# Designing a minibinder for a probable chorismate pyruvate-lyase

This site poses a mixed chemical problem. Histidines, which can both hydrogen-bond and pack, sit among charged side chains and small hydrophobic patches, mostly on loops. A binder has to cover the nonpolar surface without stranding polar groups away from water. The target is a probable chorismate pyruvate-lyase from Piscirickettsiaceae, and the binder is a helical protein of 63 residues.

Target sequence: MLKPSRTHLTLRHEPHWIPAGLIHRLKSPRQLHDWLLDSSSLTAKIRIGCPEMDVRILSETYEKPLISEAHHLKIPLSQKTWIRCVFLMCNGQPIVYARTVIPYWKTGNPWYALKHLGNRPLGEVLFQLPNLKRTPFQITQTHAQNWPHLDLEDSKQIKTFARKSTFIQGKYPLLLTEAFIESSL

Starting binder: MDIRDLIEELLELKEKNGFKATDEVKEKARKIRKYIYENYDIFDEDNDQIRMYLDIVLDILSE

Computed backbone of the complex, before any changes:
């Protein structure tokens, strides 16, 4: 009988994000810097070391974004968005938490085709698109418990290091957050 | 009123102003900035959420 959903519904702690150029302010291992700053496909990079990588869906819902996400996306706080939270799994272990936020979730939004994504990693679809535009990374560090829908035992004690950026097709944003789980790397 | 309520009110005001940092929006942001500096140690490691709220305020003021 778990109570993690009440934690997600009652209070949400959001971490402080900094520009990627300030990466030396994070307490992250130096090896992780290459992962946090690499704008190429994360999925492809993981598959080099873990060909059997797969996806575990944590949540796929139409719900309000976080305060920082609404501000970033320039949408009303009350506006529901399509939100997908997953683990990228290697050998049965979660190595990355990924959160996707898409406003204007309707026909006419080119991202709306992602409603059929299923268990496919988002990166496999994104990096096949022509003319893909992506904003610079922002980065942070926080405990795993602070990520919505994240379901790990001892998440209060697990550190994560994350990046976020926005992919843009026309005027339609997709905000992607990717948190590396320290114990997995 | 807690700081989250103030931030939500600021963002709602900005929405009513067409998502633009008009003079009215910036005046409210300055009052919230002052409130944050007066009531919180923004360098405390435990105030990460407060720093996130401050960044929203500073983003608006720099528009």
């Amino acid at each position: 009988m778990l109570k993690p959903s009440r934690t997600h519904l009652t209070l949400r702690h959001e971490p402080h994000w900094i520009p990627a150029g300030l990466i030396h302010r994070l307490k992250s291992p130096r090896q992780l810097h290459d992962w946090l700053l690499d704008s190429s496909s994360l999925t492809a990079k993981i598959r080099i070391g873990c060909p059997e990588m797969d996806v575990r869906i944590l949540s796929e819902t139409y719900e309000k974004p976080l305060i920082s996400e609404a501000h970033h996306l320039k949408i009303p706080l009350s506006q529901k968005t399509w939100i997908r939270c997953v683990f990228l799994m290697c050998n049965g272990q979660p190595i990355v938490y990924a959160r996707t936020v898409i406003p204007y979730w309707k026909t006419g939004n080119p991202w709306y085709a992602l409603k059929h994504l299923g268990n496919r990693p988002l990166g496999e679809v994104l990096f096949q698109l022509p003319n893909l535009k992506r904003t610079p990374f922002q980065i942070t560090q926080t405990h795993a418990q602070n990520w919505p829908h994240l379901d790990l035992e001892d998440s209060k004690q697990i550190k994560t290091f994350a990046r976020k950026s926005t992919f843009i097709q026309g005027k339609y944003p997709l905000l992607l957050t990717e948190a590396f789980i320290e114990s997995s790397l | 009123m807690d700081i989250r309520d103030l931030i939500e009110e600021l963002l709602e005001l900005k929405e009513k102003n067409g998502f633009k940092a008009t003079d009215e929006v910036k005046e409210k942001a300055r009052k919230i900035r002052k409130y944050i500096y007066e009531n919180y140690d923004i360098f405390d490691e435990d105030n990460d959420q407060i720093r996130m709220y401050l960044d929203i305020v500073l983003d608006i003021l720099s528009e």

The structures and binding effects described here are all computed, so they are plausible guesses and not measurements. Every edit is to the binder, and each mutant is compared with the parent, the best design up to that point.

1. This mutant combines L to T at position 11, in helix 1, with I to L at position 56, in helix 3. Both old residues rest against target H71, and binder L11 also meets target L77. For this pair, predicted binding worsens sharply, and the parent stays. Binder L56 still meets target H71, but T11 only grazes target I67 and L77. Binder R4 and E8 leave target I67, with R4 now touching the target's own L11. The smaller, more polar threonine may cover the patch poorly, though this mutant cannot separate the two edits.

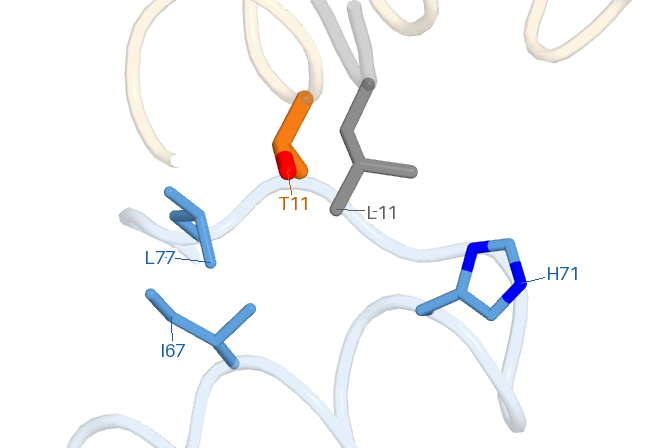
L to T at position 11, with the old side chain gray, the new one orange, and target I67, H71 and L77 blue. In every panel, a dashed line is a polar contact in that particular model; the text counts only contacts that most of the models share.

2. The edit is K to Y at position 14, in helix 1, where lysine brushes target H71. Taken alone, this mutant is predicted to bind more tightly than the parent, and it becomes the new parent. The tyrosine lightly touches target H71 and K74. Removing a positive charge near a target lysine may help, as may the ring's broader surface, but such faint contacts leave the reason uncertain.

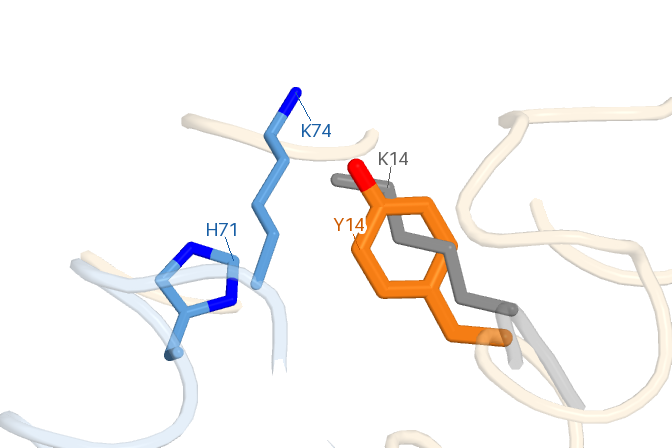
K to Y at position 14, with target H71 and K74.

3. Next comes E to N at position 12, a helix 1 residue with no persistent target contact. When it is introduced, predicted binding is essentially unchanged, and the edit is not kept. The asparagine just reaches target L77. The position seems peripheral enough that its charge matters little.

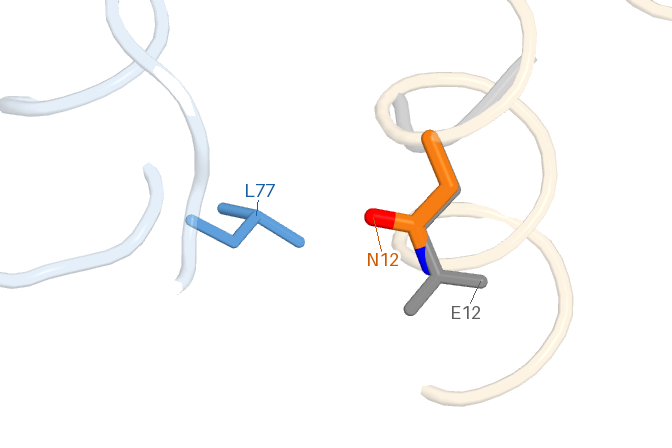
E to N at position 12, with target L77.

4. Consider E to R at position 45, in a loop, with Q to L at position 49, in helix 3. The glutamate forms a salt bridge with target K27. The glutamine hydrogen-bonds to the backbone of target R12 and E14, and both bonds to and lies against target H13. Predicted binding falls steeply, and the pair is dropped. Arginine puts a positive charge beside target K27, leucine only packs against target E14, and binder M52 loses target P15. Either the repulsion or the missing hydrogen bonds could be responsible.

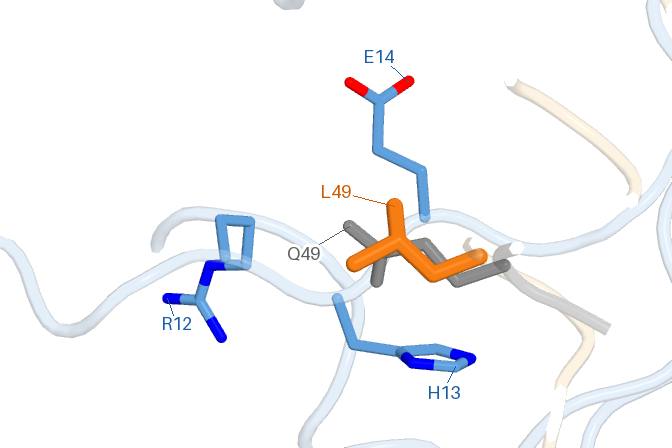
Q to L at position 49, with target R12, H13 and E14.

5. The edit is M to Y at position 52, in helix 3, where methionine lies against target E14 and P15. Modeling suggests that the binder loses much of its affinity, so methionine stays. The mutant cannot be placed reliably on the target, leaving no contacts to interpret. A rigid ring may not fit where a flexible, nonpolar chain does.

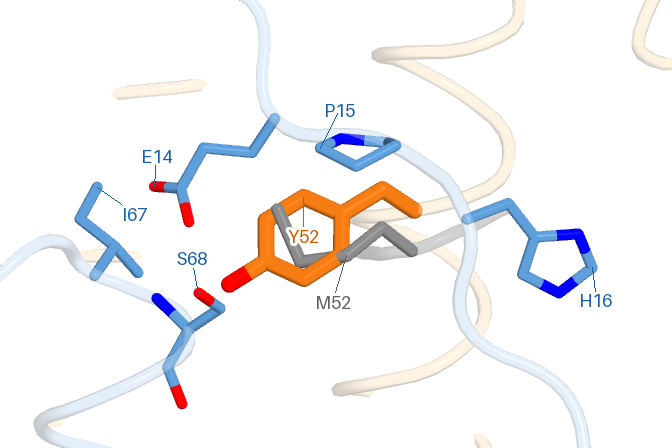
M to Y at position 52, with target E14, P15, H16, I67 and S68.

6. This mutant pairs E to F at position 8, in helix 1, with D to S at position 48, in helix 3. The glutamate packs against target L77, and the aspartate hydrogen-bonds to target H13. Were the binder to take on both, the expected result would be weaker binding, so neither is kept. Phenylalanine covers target I67 and L77, and serine preserves the hydrogen bond, but binder M52 loses target P15. Added contact in one place may disturb the fit elsewhere, though neither edit can be singled out.

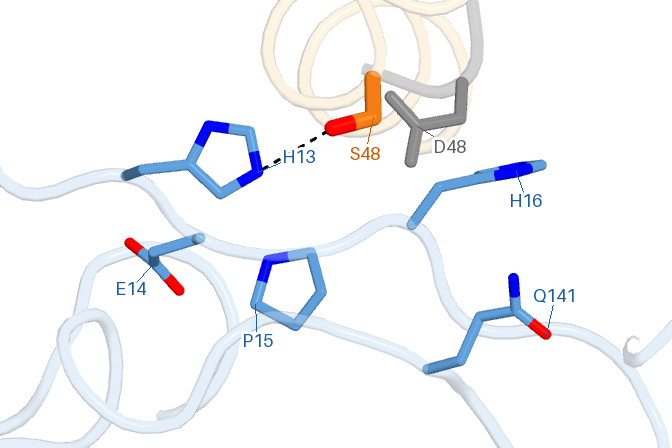
D to S at position 48, with target H13, E14, P15, H16 and Q141.

7. Here the edit is R to Q at position 4, in helix 1. The arginine touches target I67 and the similarly charged target R12. Predicted binding holds, and the parent is retained. Glutamine keeps only the contact with target I67, so relief from repulsion may offset the lost packing.

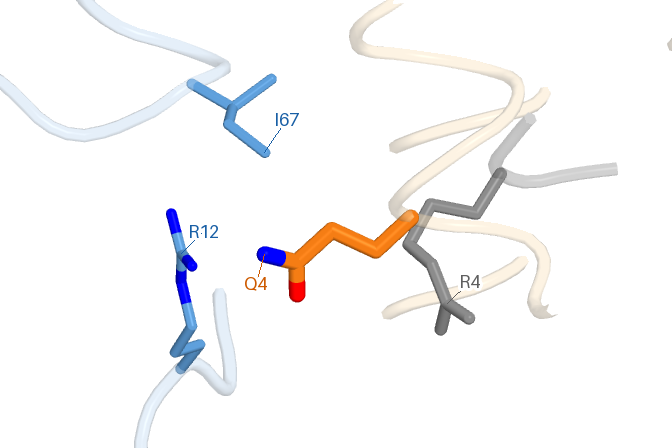
R to Q at position 4, with target R12 and I67.

8. The edit is I to E at position 7, in helix 1, where isoleucine only skims target I67. On its own, it is predicted to leave the binder far less tightly bound, and it is discarded. The binder sits differently on the target, with the glutamate packing against and hydrogen-bonding to target H16. A charge may be unwelcome in the original arrangement, or isoleucine may support the binder's own fold. A new hydrogen bond means little when the whole complex has shifted.

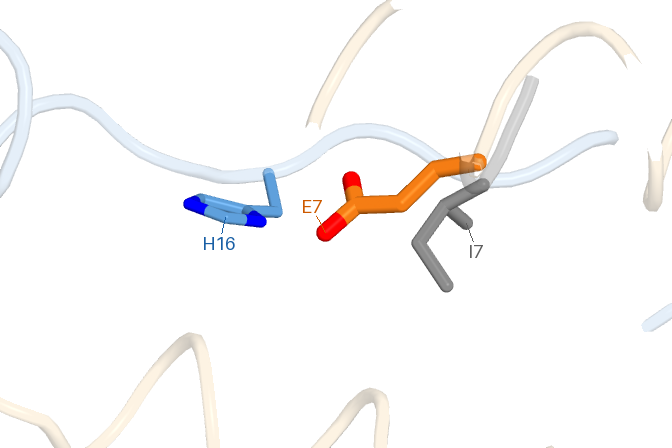
I to E at position 7, with target H16 and the old binder laid onto the new pose.

9. Next is R to H at position 51, in helix 3, where arginine lies against target H16. When this edit enters the parent, modeled binding is weakened, so arginine stays. The new histidine still meets target H16, but binder Q49 loses its hydrogen bond to target H13. Arginine's reach or charge may suit this loop better.

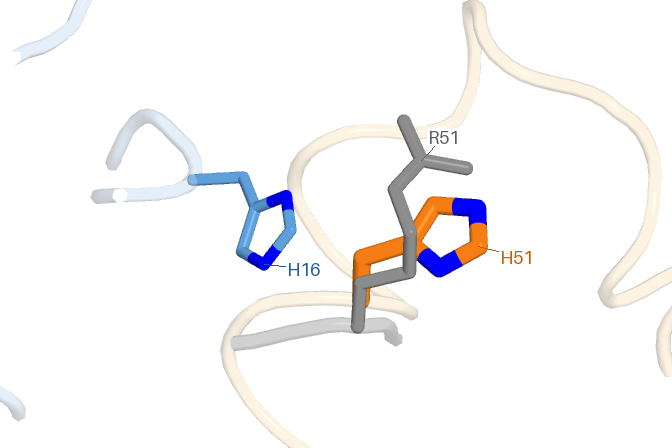
R to H at position 51, with target H16.

10. Consider D to E at position 48 with D to Y at position 55, both in helix 3. These aspartates hydrogen-bond to target H13 and H16, respectively. The pair greatly worsens predicted binding and is set aside. Glutamate keeps the bond to target H13 and adds contact with target P15, while tyrosine gives up target H16 and merely brushes target Q138. The lost hydrogen bond is a plausible cause, but extra length at position 48 could also contribute.

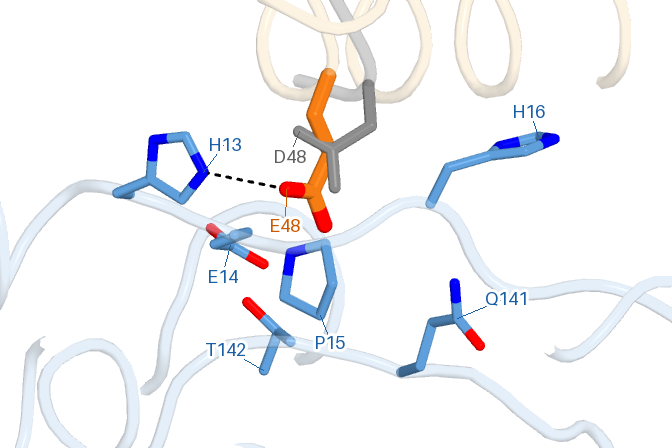
D to E at position 48, with target H13, E14, P15, H16, Q141 and T142.

11. The edit is M to K at position 52, replacing the methionine that rests on target E14 and P15. Modeling suggests a large loss of affinity, and the parent stands. As with tyrosine, no trustworthy placement emerges. Lysine is flexible but charged, so the two mutants together suggest that this spot needs a side chain both slender and nonpolar.

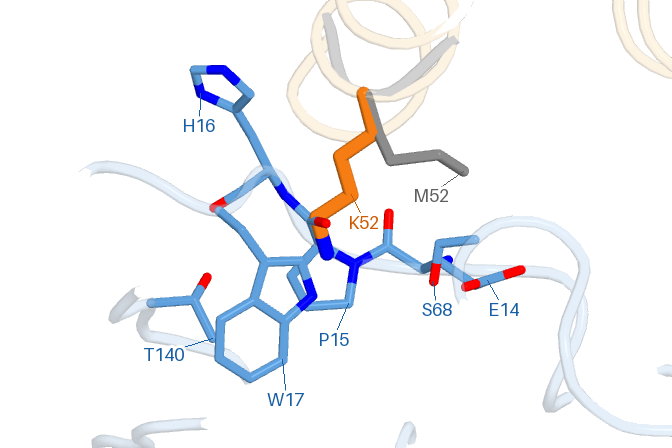
M to K at position 52, laid onto the earlier design's pose, with target E14, P15, H16, W17, S68 and T140.

12. This mutant carries D to F at position 48, whose aspartate hydrogen-bonds to target H13. Were the binder to adopt it, the predicted result would be a severe loss of binding, so it is not kept. The ring spreads over target H13, E14 and P15 but cannot make the hydrogen bond. A small, acidic partner appears to suit this loop better than a bulky hydrophobic one.

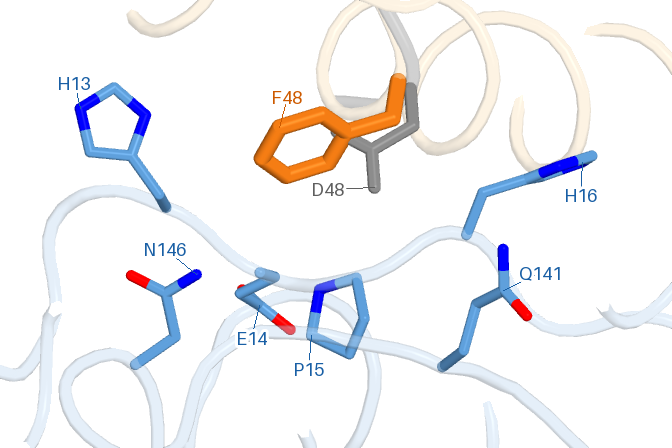
D to F at position 48, with target H13, E14, P15, H16, Q141 and N146.

13. The edits are R to A at position 51 and Y to M at position 53, both in helix 3. Arginine packs against target H16, and tyrosine grazes target R12 and I67. Here predicted binding worsens greatly, and both are dropped. Alanine still touches target H16, while methionine makes no lasting contact. Shortening position 51 may hurt, as in mutant 9, but the tyrosine's share is unknown.

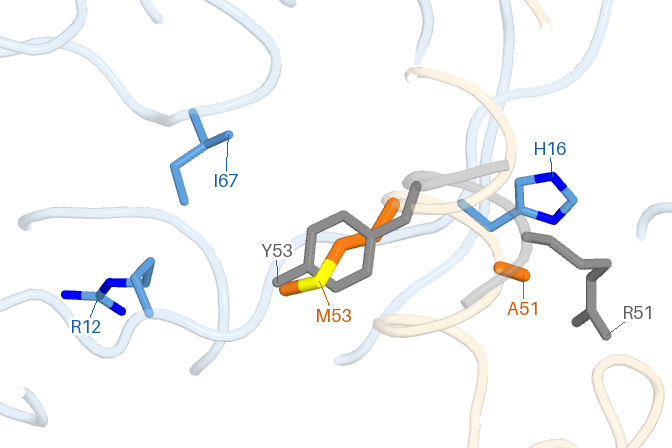
R to A at position 51 and Y to M at position 53, with target R12, H16 and I67.

14. This mutant joins Y to V at position 14 with E to W at position 15, in helix 1. Tyrosine brushes target H71 and K74, and glutamate rests on target P76. Taken together, the edits are predicted to leave the binder about as tightly bound as the parent, which is retained. Valine makes no regular contact, and tryptophan stays on target P76. Binder Q49 loses its bond to target H13, and binder I60 leaves target H71. Perhaps removing lysine matters more than having a ring at position 14, or perhaps tryptophan compensates.

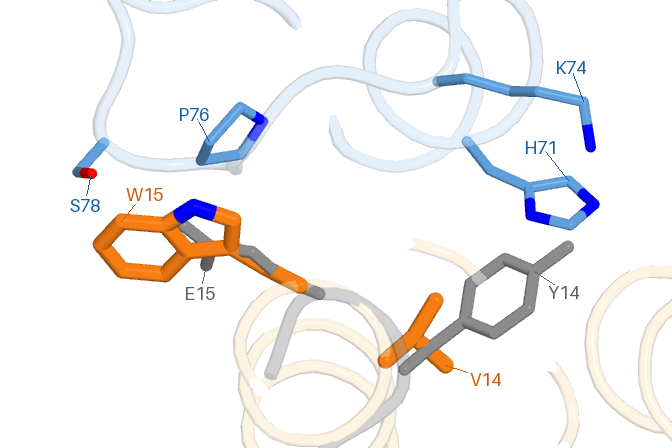
Y to V at position 14 and E to W at position 15, with target H71, K74, P76 and S78.

15. Now I to L at position 56 appears alone, replacing the isoleucine against target H71. When it is introduced, computed binding is greatly weakened, so isoleucine stays. Leucine touches the same histidine, and the contacts do not explain the loss. Isoleucine's branching near the backbone may matter to the fit. The result also means that mutant 1 cannot be blamed simply on its threonine.

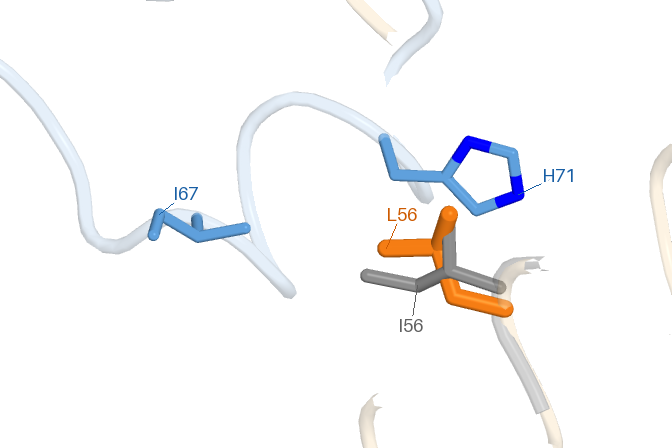
I to L at position 56, with target I67 and H71.

16. Consider L to Q at position 6 with E to V at position 8, both in helix 1. Leucine has no consistent target contact, and glutamate lies against target L77. The pair improves predicted binding, and this mutant becomes the parent. Glutamine stays off the interface and valine meets target L77, although binder Q49 loses its bond to target H13. A compact nonpolar residue may suit the target leucine better than a carboxylate does, but glutamine could help through the binder's own structure, so neither edit gets sole credit.

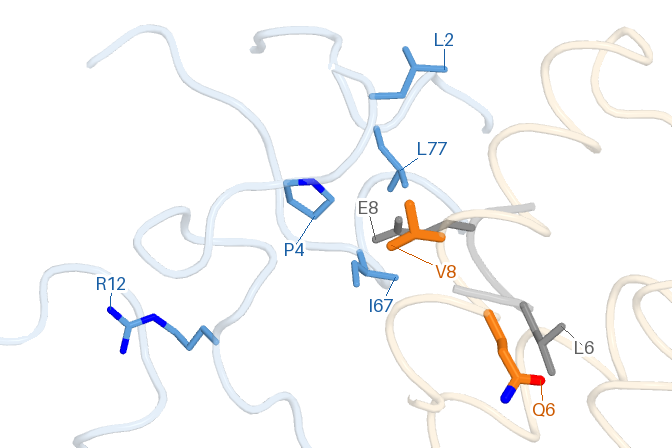
L to Q at position 6 and E to V at position 8, with target L2, P4, R12, I67 and L77.

17. The edit is S to A at position 62, in helix 3, where serine has no sustained contact with the target. Modeling suggests that the binder retains its affinity, and the parent is unchanged. Alanine also stays clear of the target, which probably explains the indifference.

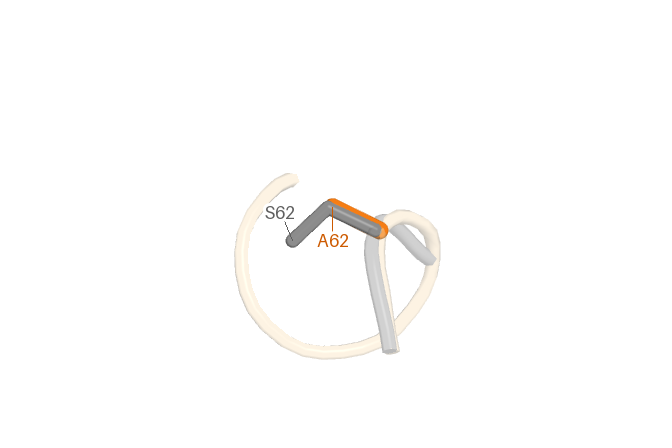
S to A at position 62, with no target residue near enough to draw.

The best design overall is mutant 16, which is predicted to bind better than the starting binder and has a confidently modeled interface. It carries L to Q at position 6, E to V at position 8 and K to Y at position 14.

Final binder: MDIRDQIVELLELYEKNGFKATDEVKEKARKIRKYIYENYDIFDEDNDQIRMYLDIVLDILSE

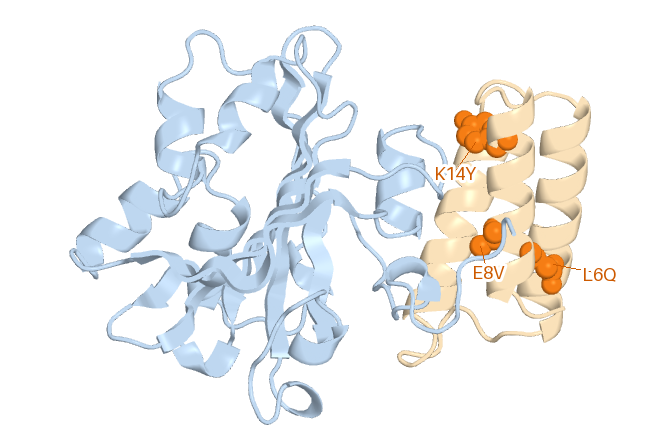
The final complex, with the target pale blue, the binder pale orange and the side chains that differ from the start as orange spheres.

Along the target loop from H13 to H16, the predictions favor well-matched polar partners around a slim nonpolar residue. Binder D48 and D55 hydrogen-bond to the two histidines, and binder Q49 bonds to the backbone of target E14. Binder R51 lays a long side chain against target H16, while M52 fits against target E14, P15 and S68. An acidic residue at binder position 45 complements target K27. The evidence is most direct for positions 48, 51 and 52, since 45, 49 and 55 change only in paired edits.

Across target I67 to L77, the predictions favor mostly nonpolar packing. Binder L11, I56 and I60 meet target H71, and binder F19, which is never edited, covers target K74, I75 and P76. Tyrosine is preferred to lysine at binder position 14, and valine at 8 is favored in company with glutamine at 6. Binder positions 4, 12 and 62 tolerate the edits tried.

The predictions argue against tyrosine or lysine at binder position 52, phenylalanine at 48, histidine at 51, glutamate at 7 and even the conservative leucine at 56. More broadly, they favor preserving the fit and polar pairing at the histidine loop over trading them for extra hydrophobic contact.